Design review of an antibody Fv against a Thoeris anti-defense 2-like protein

The target is a Thoeris anti-defense 2-like domain-containing protein, possibly just one domain of it.

Target sequence: MRFEDALAALKMGDAVARSGWNGTGMFIVLMPALYLPPFNTQDTARKVNDRTAKWIGKDTPLDCQPYIAMFTAQKQWQPGWVASQADLLADDWVVVPVEA

Its site combines a helical stretch bearing Asp5, Ala8, Ala9, Lys11 and Met12, the adjoining loop residues Gly13 and Asp14, and the nonpolar Leu30, Pro32, Ala33, Pro66 and Val95. All structures and binding effects described here were computed, and none was measured.

Starting Fv: VH: EVQLQESGPSLVKPSQTLSLTCSVTGDSITSLGWSWIRKFPGNKLEYMGYIDWSGETFYHPSLKSRISITRDTSKNQHYLQLSSVTTEDTATYYCANNNFTYWGEGTLVTVSA VL: DIVLTQSPATLSVTPGDSVSLSCRASQSVSELFHWYQQKSHESPRLLIKYVSIRLSGIPSRFSGSGSGTDFTLSINSVETEDFGMYFCQQSYNEAATFGGGTKLEIK

A model of the two together, with the target as the first chain:
Amino acid sequence: MRFEDALAALKMGDAVARSGWNGTGMFIVLMPALYLPPFNTQDTARKVNDRTAKWIGKDTPLDCQPYIAMFTAQKQWQPGWVASQADLLADDWVVVPVEA
Amino acid sequence: EVQLQESGPSLVKPSQTLSLTCSVTGDSITSLGWSWIRKFPGNKLEYMGYIDWSGETFYHPSLKSRISITRDTSKNQHYLQLSSVTTEDTATYYCANNNFTYWGEGTLVTVSA
Amino acid sequence: DIVLTQSPATLSVTPGDSVSLSCRASQSVSELFHWYQQKSHESPRLLIKYVSIRLSGIPSRFSGSGSGTDFTLSINSVETEDFGMYFCQQSYNEAATFGGGTKLEIK
Repeated sequence: MRFEDALAALKMGDAVARSGWNGTGMFIVLMPALYLPPFNTQDTARKVNDRTAKWIGKDTPLDCQPYIAMFTAQKQWQPGWVASQADLLADDWVVVPVEA
Repeated sequence: EVQLQESGPSLVKPSQTLSLTCSVTGDSITSLGWSWIRKFPGNKLEYMGYIDWSGETFYHPSLKSRISITRDTSKNQHYLQLSSVTTEDTATYYCANNNFTYWGEGTLVTVSA
Repeated sequence: DIVLTQSPATLSVTPGDSVSLSCRASQSVSELFHWYQQKSHESPRLLIKYVSIRLSGIPSRFSGSGSGTDFTLSINSVETEDFGMYFCQQSYNEAATFGGGTKLEIK
């Protein structure tokens, strides 16, 4: 499929890859926006951790815009995947079955 | 796992506003988009609209003047409001996630005087 | 609106038969096309997404094919648990639409 259709699938929460990545296990996903209360917030596990609080402050929430991330061939997440012009113009995009 | 449960009145009078709640367990409402679908008598399915991860909405054009979808992330719930209902709005209402892998059990809403 | 026309409306078969359900779109929907099952008193269940991708837990006797405007759901050797309604759906545009359904019933 073309990238515009792959982008529609990303927005629906599905993972996509180029077939030309040839079984590397690479795929991209749309990571949704995330809000976490500040590290100093009481009585919730869903808050900024101490590692992040070191950089943003203990009283600062984490307020993340959405981004596209790649799962790399090295089985690591790369936040902030950037499409090349070749990626945007490609027609070999496919939906990848990634189960929770 | 993700589970969805619809709740609200089963009977609504014409001209009133139909209000339904979808409660989500096992996932955060802010991590995915959420949709409302209804099934009419006679087995016709109609996609009503969605609210996405950013809080932006899409409404089917046939309903756009009467529909509102909102959410409360602190309660992990999203809501359907359909104003000015008629007997033609009698249906089973479902909530689902945006890729439709999880559906609620559905709730029958009858619009009758 | 994109109209999805499913045929036949009813399909009566004996367990063990192989069947094909058709869905035709009024315009191309690319590969943004999906199949659902709904049994009596149950919610719809997504079987196949993006034409041919079977969801986890869906038996391999279900398969999907097609492109553009013409799509087929195939059930190889129908089992008694497969009887019920089958719906197609397009997600090509935000005004997503469903087909009218095909009822799969025991002969």

Residues are numbered sequentially along each chain. Each step was applied to the best design so far and compared with it.

The first step was light Ser56→Phe, at a CDR-L2 position with no lasting target contact. It was predicted to leave the stability of the complex about the same. The ring found no partner either, and the edit was dropped.

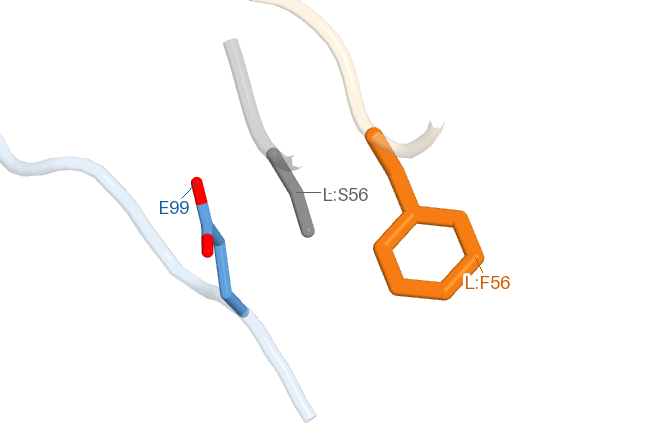
Light Ser56→Phe with target Glu99; close-ups show the old side chain in gray, the new one in orange and target residues in blue. Throughout, dashed lines are the polar contacts of just the one model drawn; a bond that most other predictions lack is treated as absent in the text.

Next came heavy Gly33→Phe + light Ser91→Thr, in CDR-H1 and CDR-L3, where neither old residue engaged the target. The pair was predicted to stabilize the complex and was kept. Both new side chains rested against target Met12, as heavy Phe100 now did, and light Leu32 reached target Ala8. Enclosing the flexible, nonpolar methionine probably helped, though neither edit was tested alone.

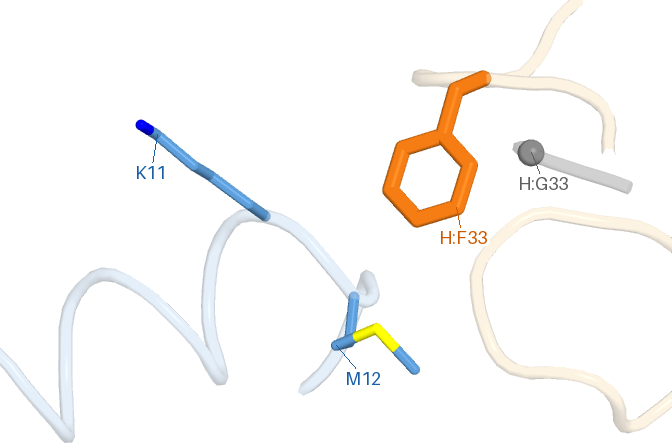
Heavy Gly33→Phe with target Lys11 and Met12.

Light Tyr92→Lys replaced a CDR-L3 ring that only grazed target Asp5. The prediction was a more stable complex, and the edit was carried forward. Lysine formed a salt bridge with Asp5, suggesting that a long, positive side chain suited this carboxylate better than a neutral ring.

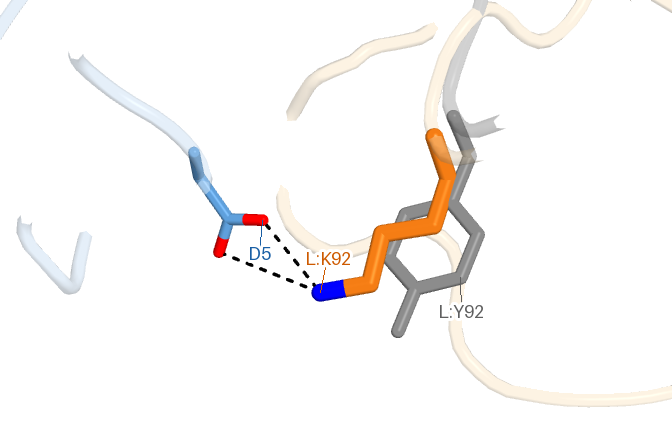
Light Tyr92→Lys with target Asp5.

The following step was heavy Phe100→Asp + light Tyr50→Leu. The CDR-H3 phenylalanine lay against target Met12, while the CDR-L2 tyrosine covered target Ala9, Asp14 and Val95 and hydrogen-bonded to Asp14. Together the edits were predicted to destabilize the complex greatly, and they were discarded. Aspartate left Met12, and leucine kept the packing without the hydrogen bond. Heavy Asn98 also lost its bond to the target Lys11 backbone, although heavy Thr30 gained contact with target Leu34. Either the charge near methionine or the missing hydroxyl could have been costly.

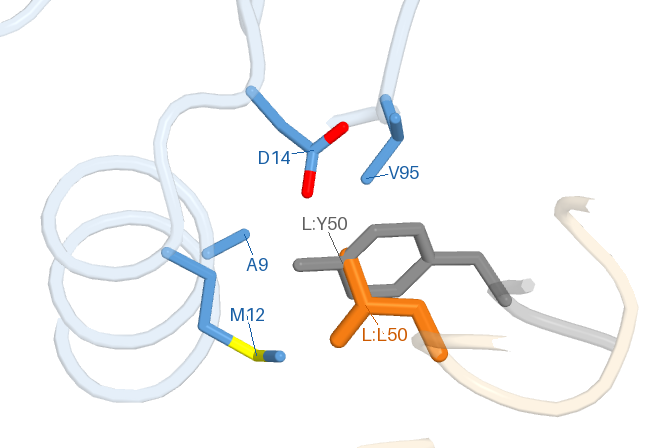
Light Tyr50→Leu with target Ala9, Met12, Asp14 and Val95.

Light Phe33→Leu altered a CDR-L1 residue that made no regular contact with the target. Predicted stability hardly moved, so phenylalanine stayed. Leucine also remained out of contact, and neighboring light Leu32 slipped off target Ala8 at no evident cost.

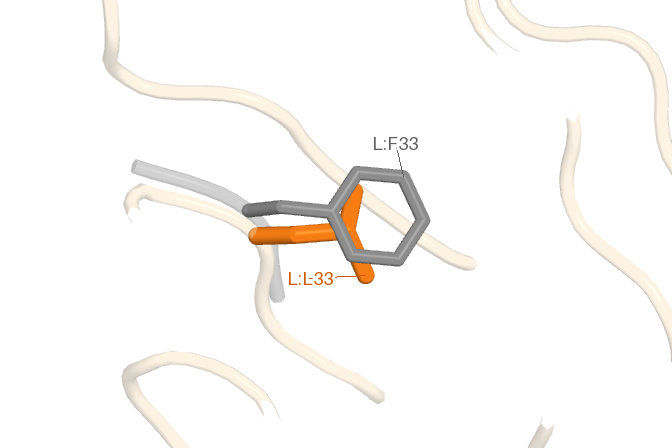
Light Phe33→Leu, with no target residue near enough to draw.

Heavy Asn98→Ser + light Lys49→Ser changed a CDR-H3 residue hydrogen-bonded to the backbone of target Lys11 and Met12, and a framework residue salt-bridged to target Asp14. This step was predicted to stabilize the complex, giving a new best design so far. Heavy Ser98 packed against Met12 and bonded to its backbone, while light Ser49 was clear of the target. Heavy Asn99 gained a backbone-to-backbone hydrogen bond with Met12 and a hydrogen bond to Asp14. The smaller side chains may have let CDR-H3 settle closer, outweighing the lost salt bridge, but their contributions could not be separated.

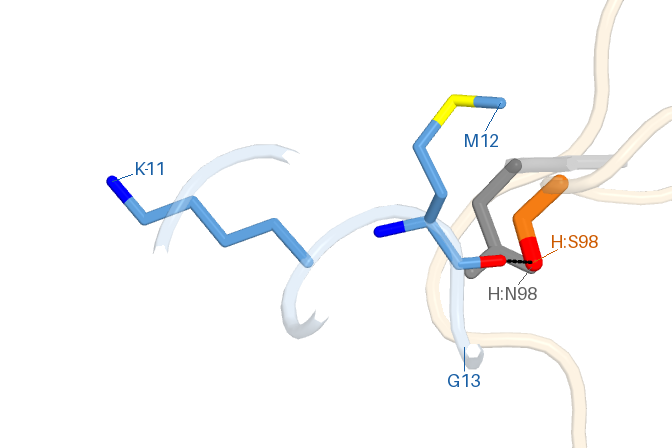
Heavy Asn98→Ser with target Lys11, Met12 and Gly13.

In heavy Trp53→Tyr + light Ser30→Gln, the CDR-H2 tryptophan had rested on target Ala33 and Pro66, and the CDR-L1 serine had hydrogen-bonded to target Asp5. The complex was predicted to be destabilized, and neither edit was retained. Tyrosine touched the same residues, while glutamine met Asp5 without a hydrogen bond. The smaller ring, the lost bond or both may have been responsible.

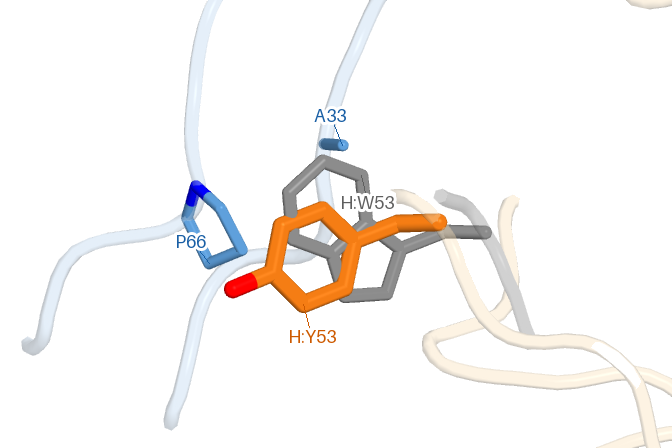
Heavy Trp53→Tyr with target Ala33 and Pro66.

Heavy Ser98→Trp + heavy Asn99→Trp replaced the CDR-H3 residues bonded to the target Met12 backbone and, through Asn99, to target Asp14. A large destabilization was predicted, and the pair was set aside. The rings spread over target Lys11 through Asp14, and heavy Leu32 and Phe33 shifted their contacts. Trp99 still bonded to the Met12 backbone, but the backbone-to-backbone pairing, the Asp14 bond and the bond from position 98 disappeared. Added bulk apparently could not replace that polar fit.

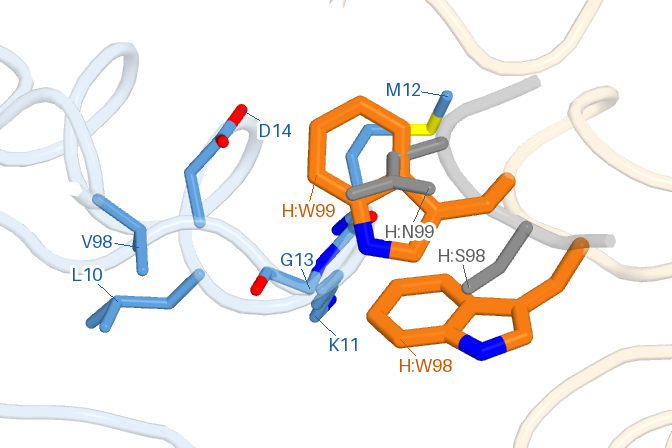
Heavy Ser98→Trp + heavy Asn99→Trp with target Lys11, Met12, Gly13 and Asp14.

Light Leu32→Phe + light Glu94→Asp involved a CDR-L1 leucine lying on target Asp5 and Ala8, and a CDR-L3 glutamate with no stable contact. The edits were predicted to destabilize the complex and were not adopted. Phenylalanine additionally reached target Ala9 and aspartate touched nothing, but light Ser30 lost its bond to Asp5. The ring may have crowded the helix, although it was not tried alone.

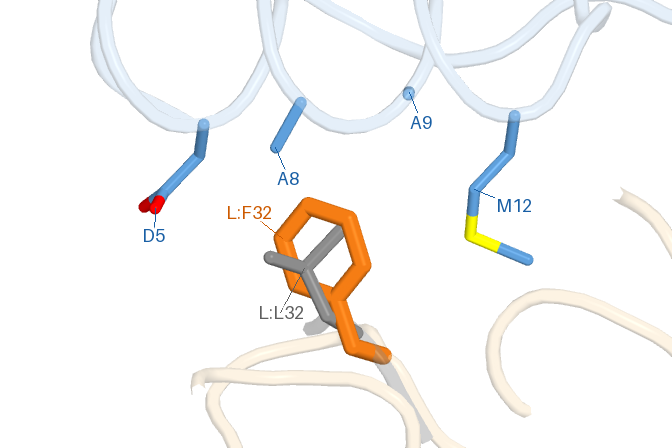
Light Leu32→Phe with target Asp5, Ala8, Ala9 and Met12.

Light Tyr50→Ile + light Ser56→Tyr changed the ring that covered target Ala9 and Val95 and bonded to Asp14, along with the noncontacting serine. The calculation pointed to a far less stable complex, so the pair was dropped. No reliable pose emerged from which to read contacts. Since position 56 had tolerated a ring earlier, losing Tyr50 was the likelier cause.

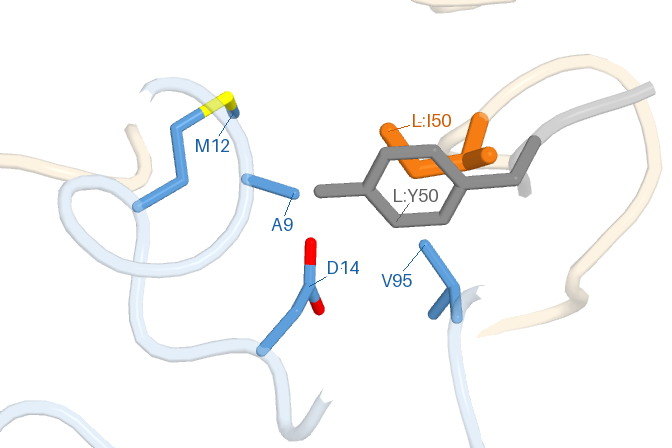
Light Tyr50→Ile with target Ala9, Met12, Asp14 and Val95.

Heavy Asn99→Ser + heavy Thr101→Val followed in CDR-H3. Asparagine had engaged target Met12 and Asp14, whereas threonine had no persistent contact. This combination was predicted to destabilize the complex and was rejected. Serine preserved the backbone pairing with Met12 but lost the packing there and the Asp14 bond, perhaps because it was too short. Valine stayed off the target.

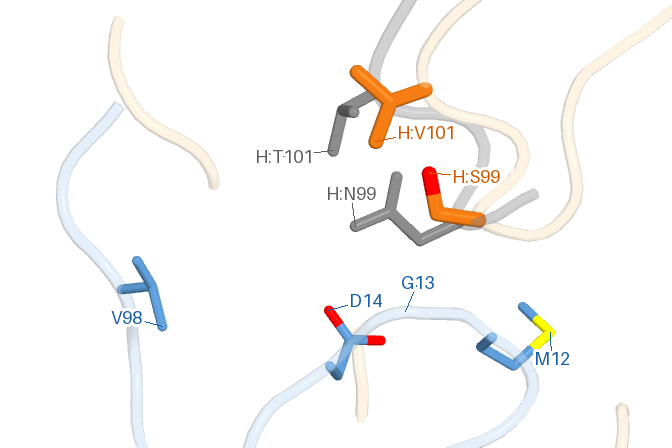
Heavy Asn99→Ser + heavy Thr101→Val with target Met12, Gly13 and Asp14.

Heavy Asn99→Tyr changed that same partner of target Met12 and Asp14 on its own. It was predicted to destabilize the complex severely, and asparagine was retained. Tyrosine lay on target Met12 and Gly13 without any of the former hydrogen bonds, and heavy Ser98 lost its bond to Met12 too. As with tryptophan, a ring here seemed to disturb the close fit of the loop.

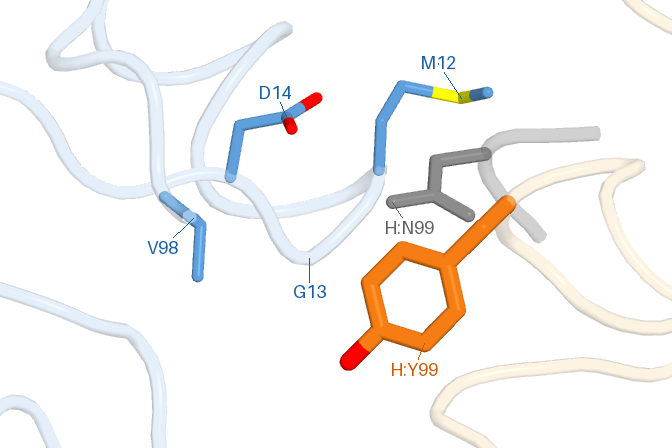
Heavy Asn99→Tyr with target Met12, Gly13 and Asp14.

Light Leu32→Ile + light Tyr50→Leu altered the leucine on target Asp5 and Ala8 and the tyrosine on target Ala9, Asp14 and Val95. The predicted destabilization was large, and both edits were discarded. The pose was too uncertain to interpret. Every aliphatic replacement of Tyr50 had fared badly, suggesting that its ring or hydroxyl mattered, though each came with another edit.

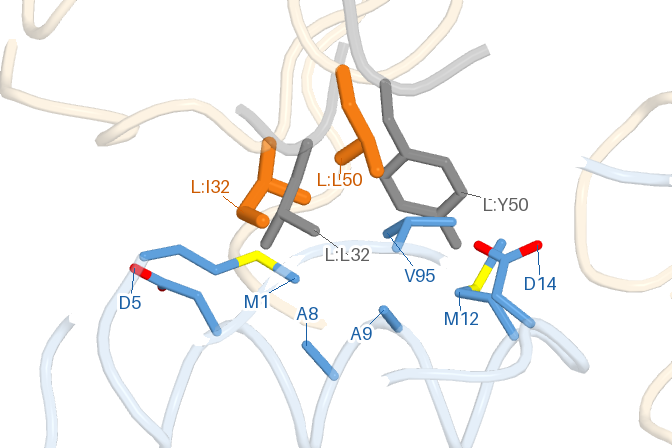
Light Leu32→Ile + light Tyr50→Leu with target Asp5, Ala8, Ala9, Asp14 and Val95.

Heavy Trp53→Phe + light Ser30→Asn revisited the tryptophan on target Ala33 and Pro66 and the serine bonded to target Asp5. Predicted stability fell, leaving the best design so far unchanged. Phenylalanine kept both partners, asparagine bonded to Asp5, and heavy Leu32 reached target Gly13, but light Lys92 lost its salt bridge. Both longer residues tried at light position 30 thus coincided with disrupted bonding to Asp5, though the smaller rings at heavy position 53 could also explain those outcomes.

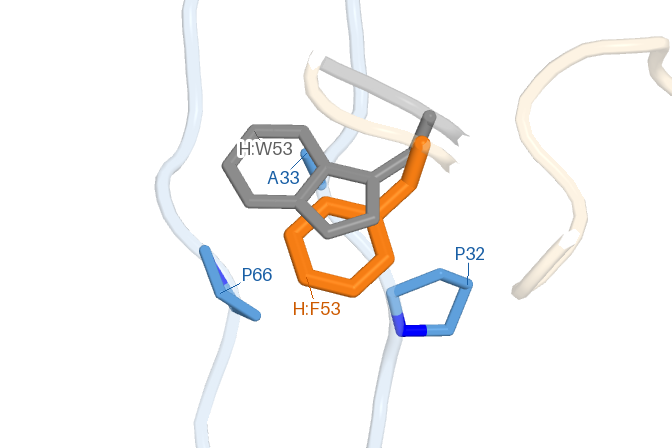
Heavy Trp53→Phe with target Pro32, Ala33 and Pro66.

Light Ala96→Phe enlarged a CDR-L3 residue that had no consistent target contact. It was predicted neither to stabilize nor to destabilize the complex appreciably, and was not kept. The ring did reach target Met12, which may already have been well enough covered.

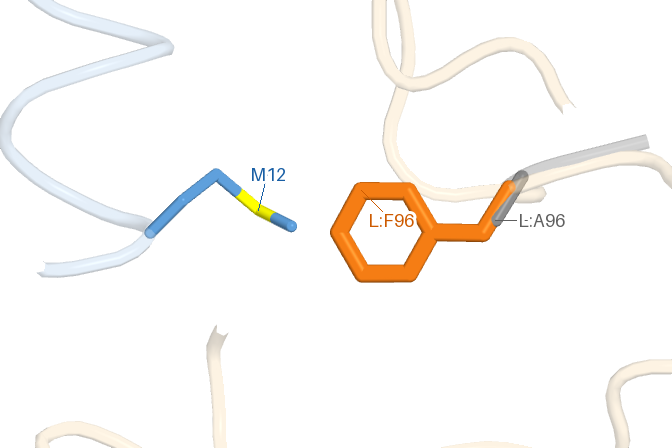
Light Ala96→Phe with target Met12.

The best design overall carried heavy Gly33→Phe + heavy Asn98→Ser + light Lys49→Ser + light Ser91→Thr + light Tyr92→Lys. It was predicted to form a far more stable complex than the starting Fv, with moderate confidence in the modelled interface.

Final Fv: VH: EVQLQESGPSLVKPSQTLSLTCSVTGDSITSLFWSWIRKFPGNKLEYMGYIDWSGETFYHPSLKSRISITRDTSKNQHYLQLSSVTTEDTATYYCANSNFTYWGEGTLVTVSA VL: DIVLTQSPATLSVTPGDSVSLSCRASQSVSELFHWYQQKSHESPRLLISYVSIRLSGIPSRFSGSGSGTDFTLSINSVETEDFGMYFCQQTKNEAATFGGGTKLEIK

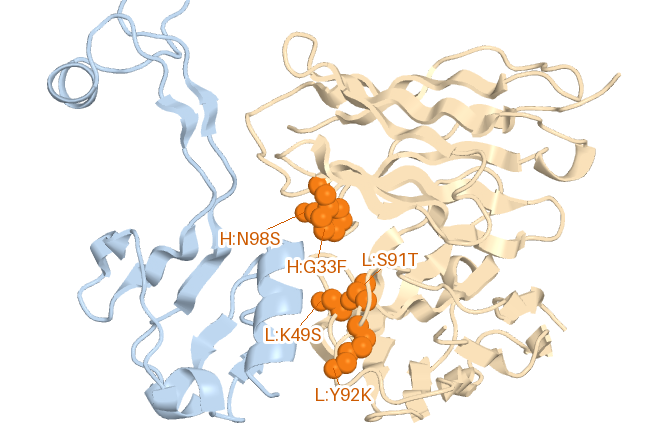
The final complex, with the target in pale blue, the binder in pale orange and side chains that differ from the start as orange spheres.

For this target, the predictions favor surrounding Met12 with nonpolar surface from heavy Phe33, heavy Phe100 and light Thr91, while compact, polar heavy Ser98 and Asn99 bond to its backbone. Target Asp14 was well served by hydrogen bonds from heavy Asn99 and light Tyr50, without a salt bridge. Target Asp5 favored a positive charge at light position 92, with a short hydrogen-bond donor at light position 30 and leucine at light position 32. Around these, light Tyr50 and Ile53 covered target Val95, heavy Trp53 covered target Ala33 and Pro66, and heavy Thr30 and Leu32 met target Pro32.

The predictions argue most directly against a bulky ring at heavy position 99. On the evidence of paired edits, they also discourage aliphatic replacements for light Tyr50, aspartate at heavy position 100, smaller rings at heavy position 53, and extra bulk that disturbs the bonds to target Asp5 or the Met12 backbone.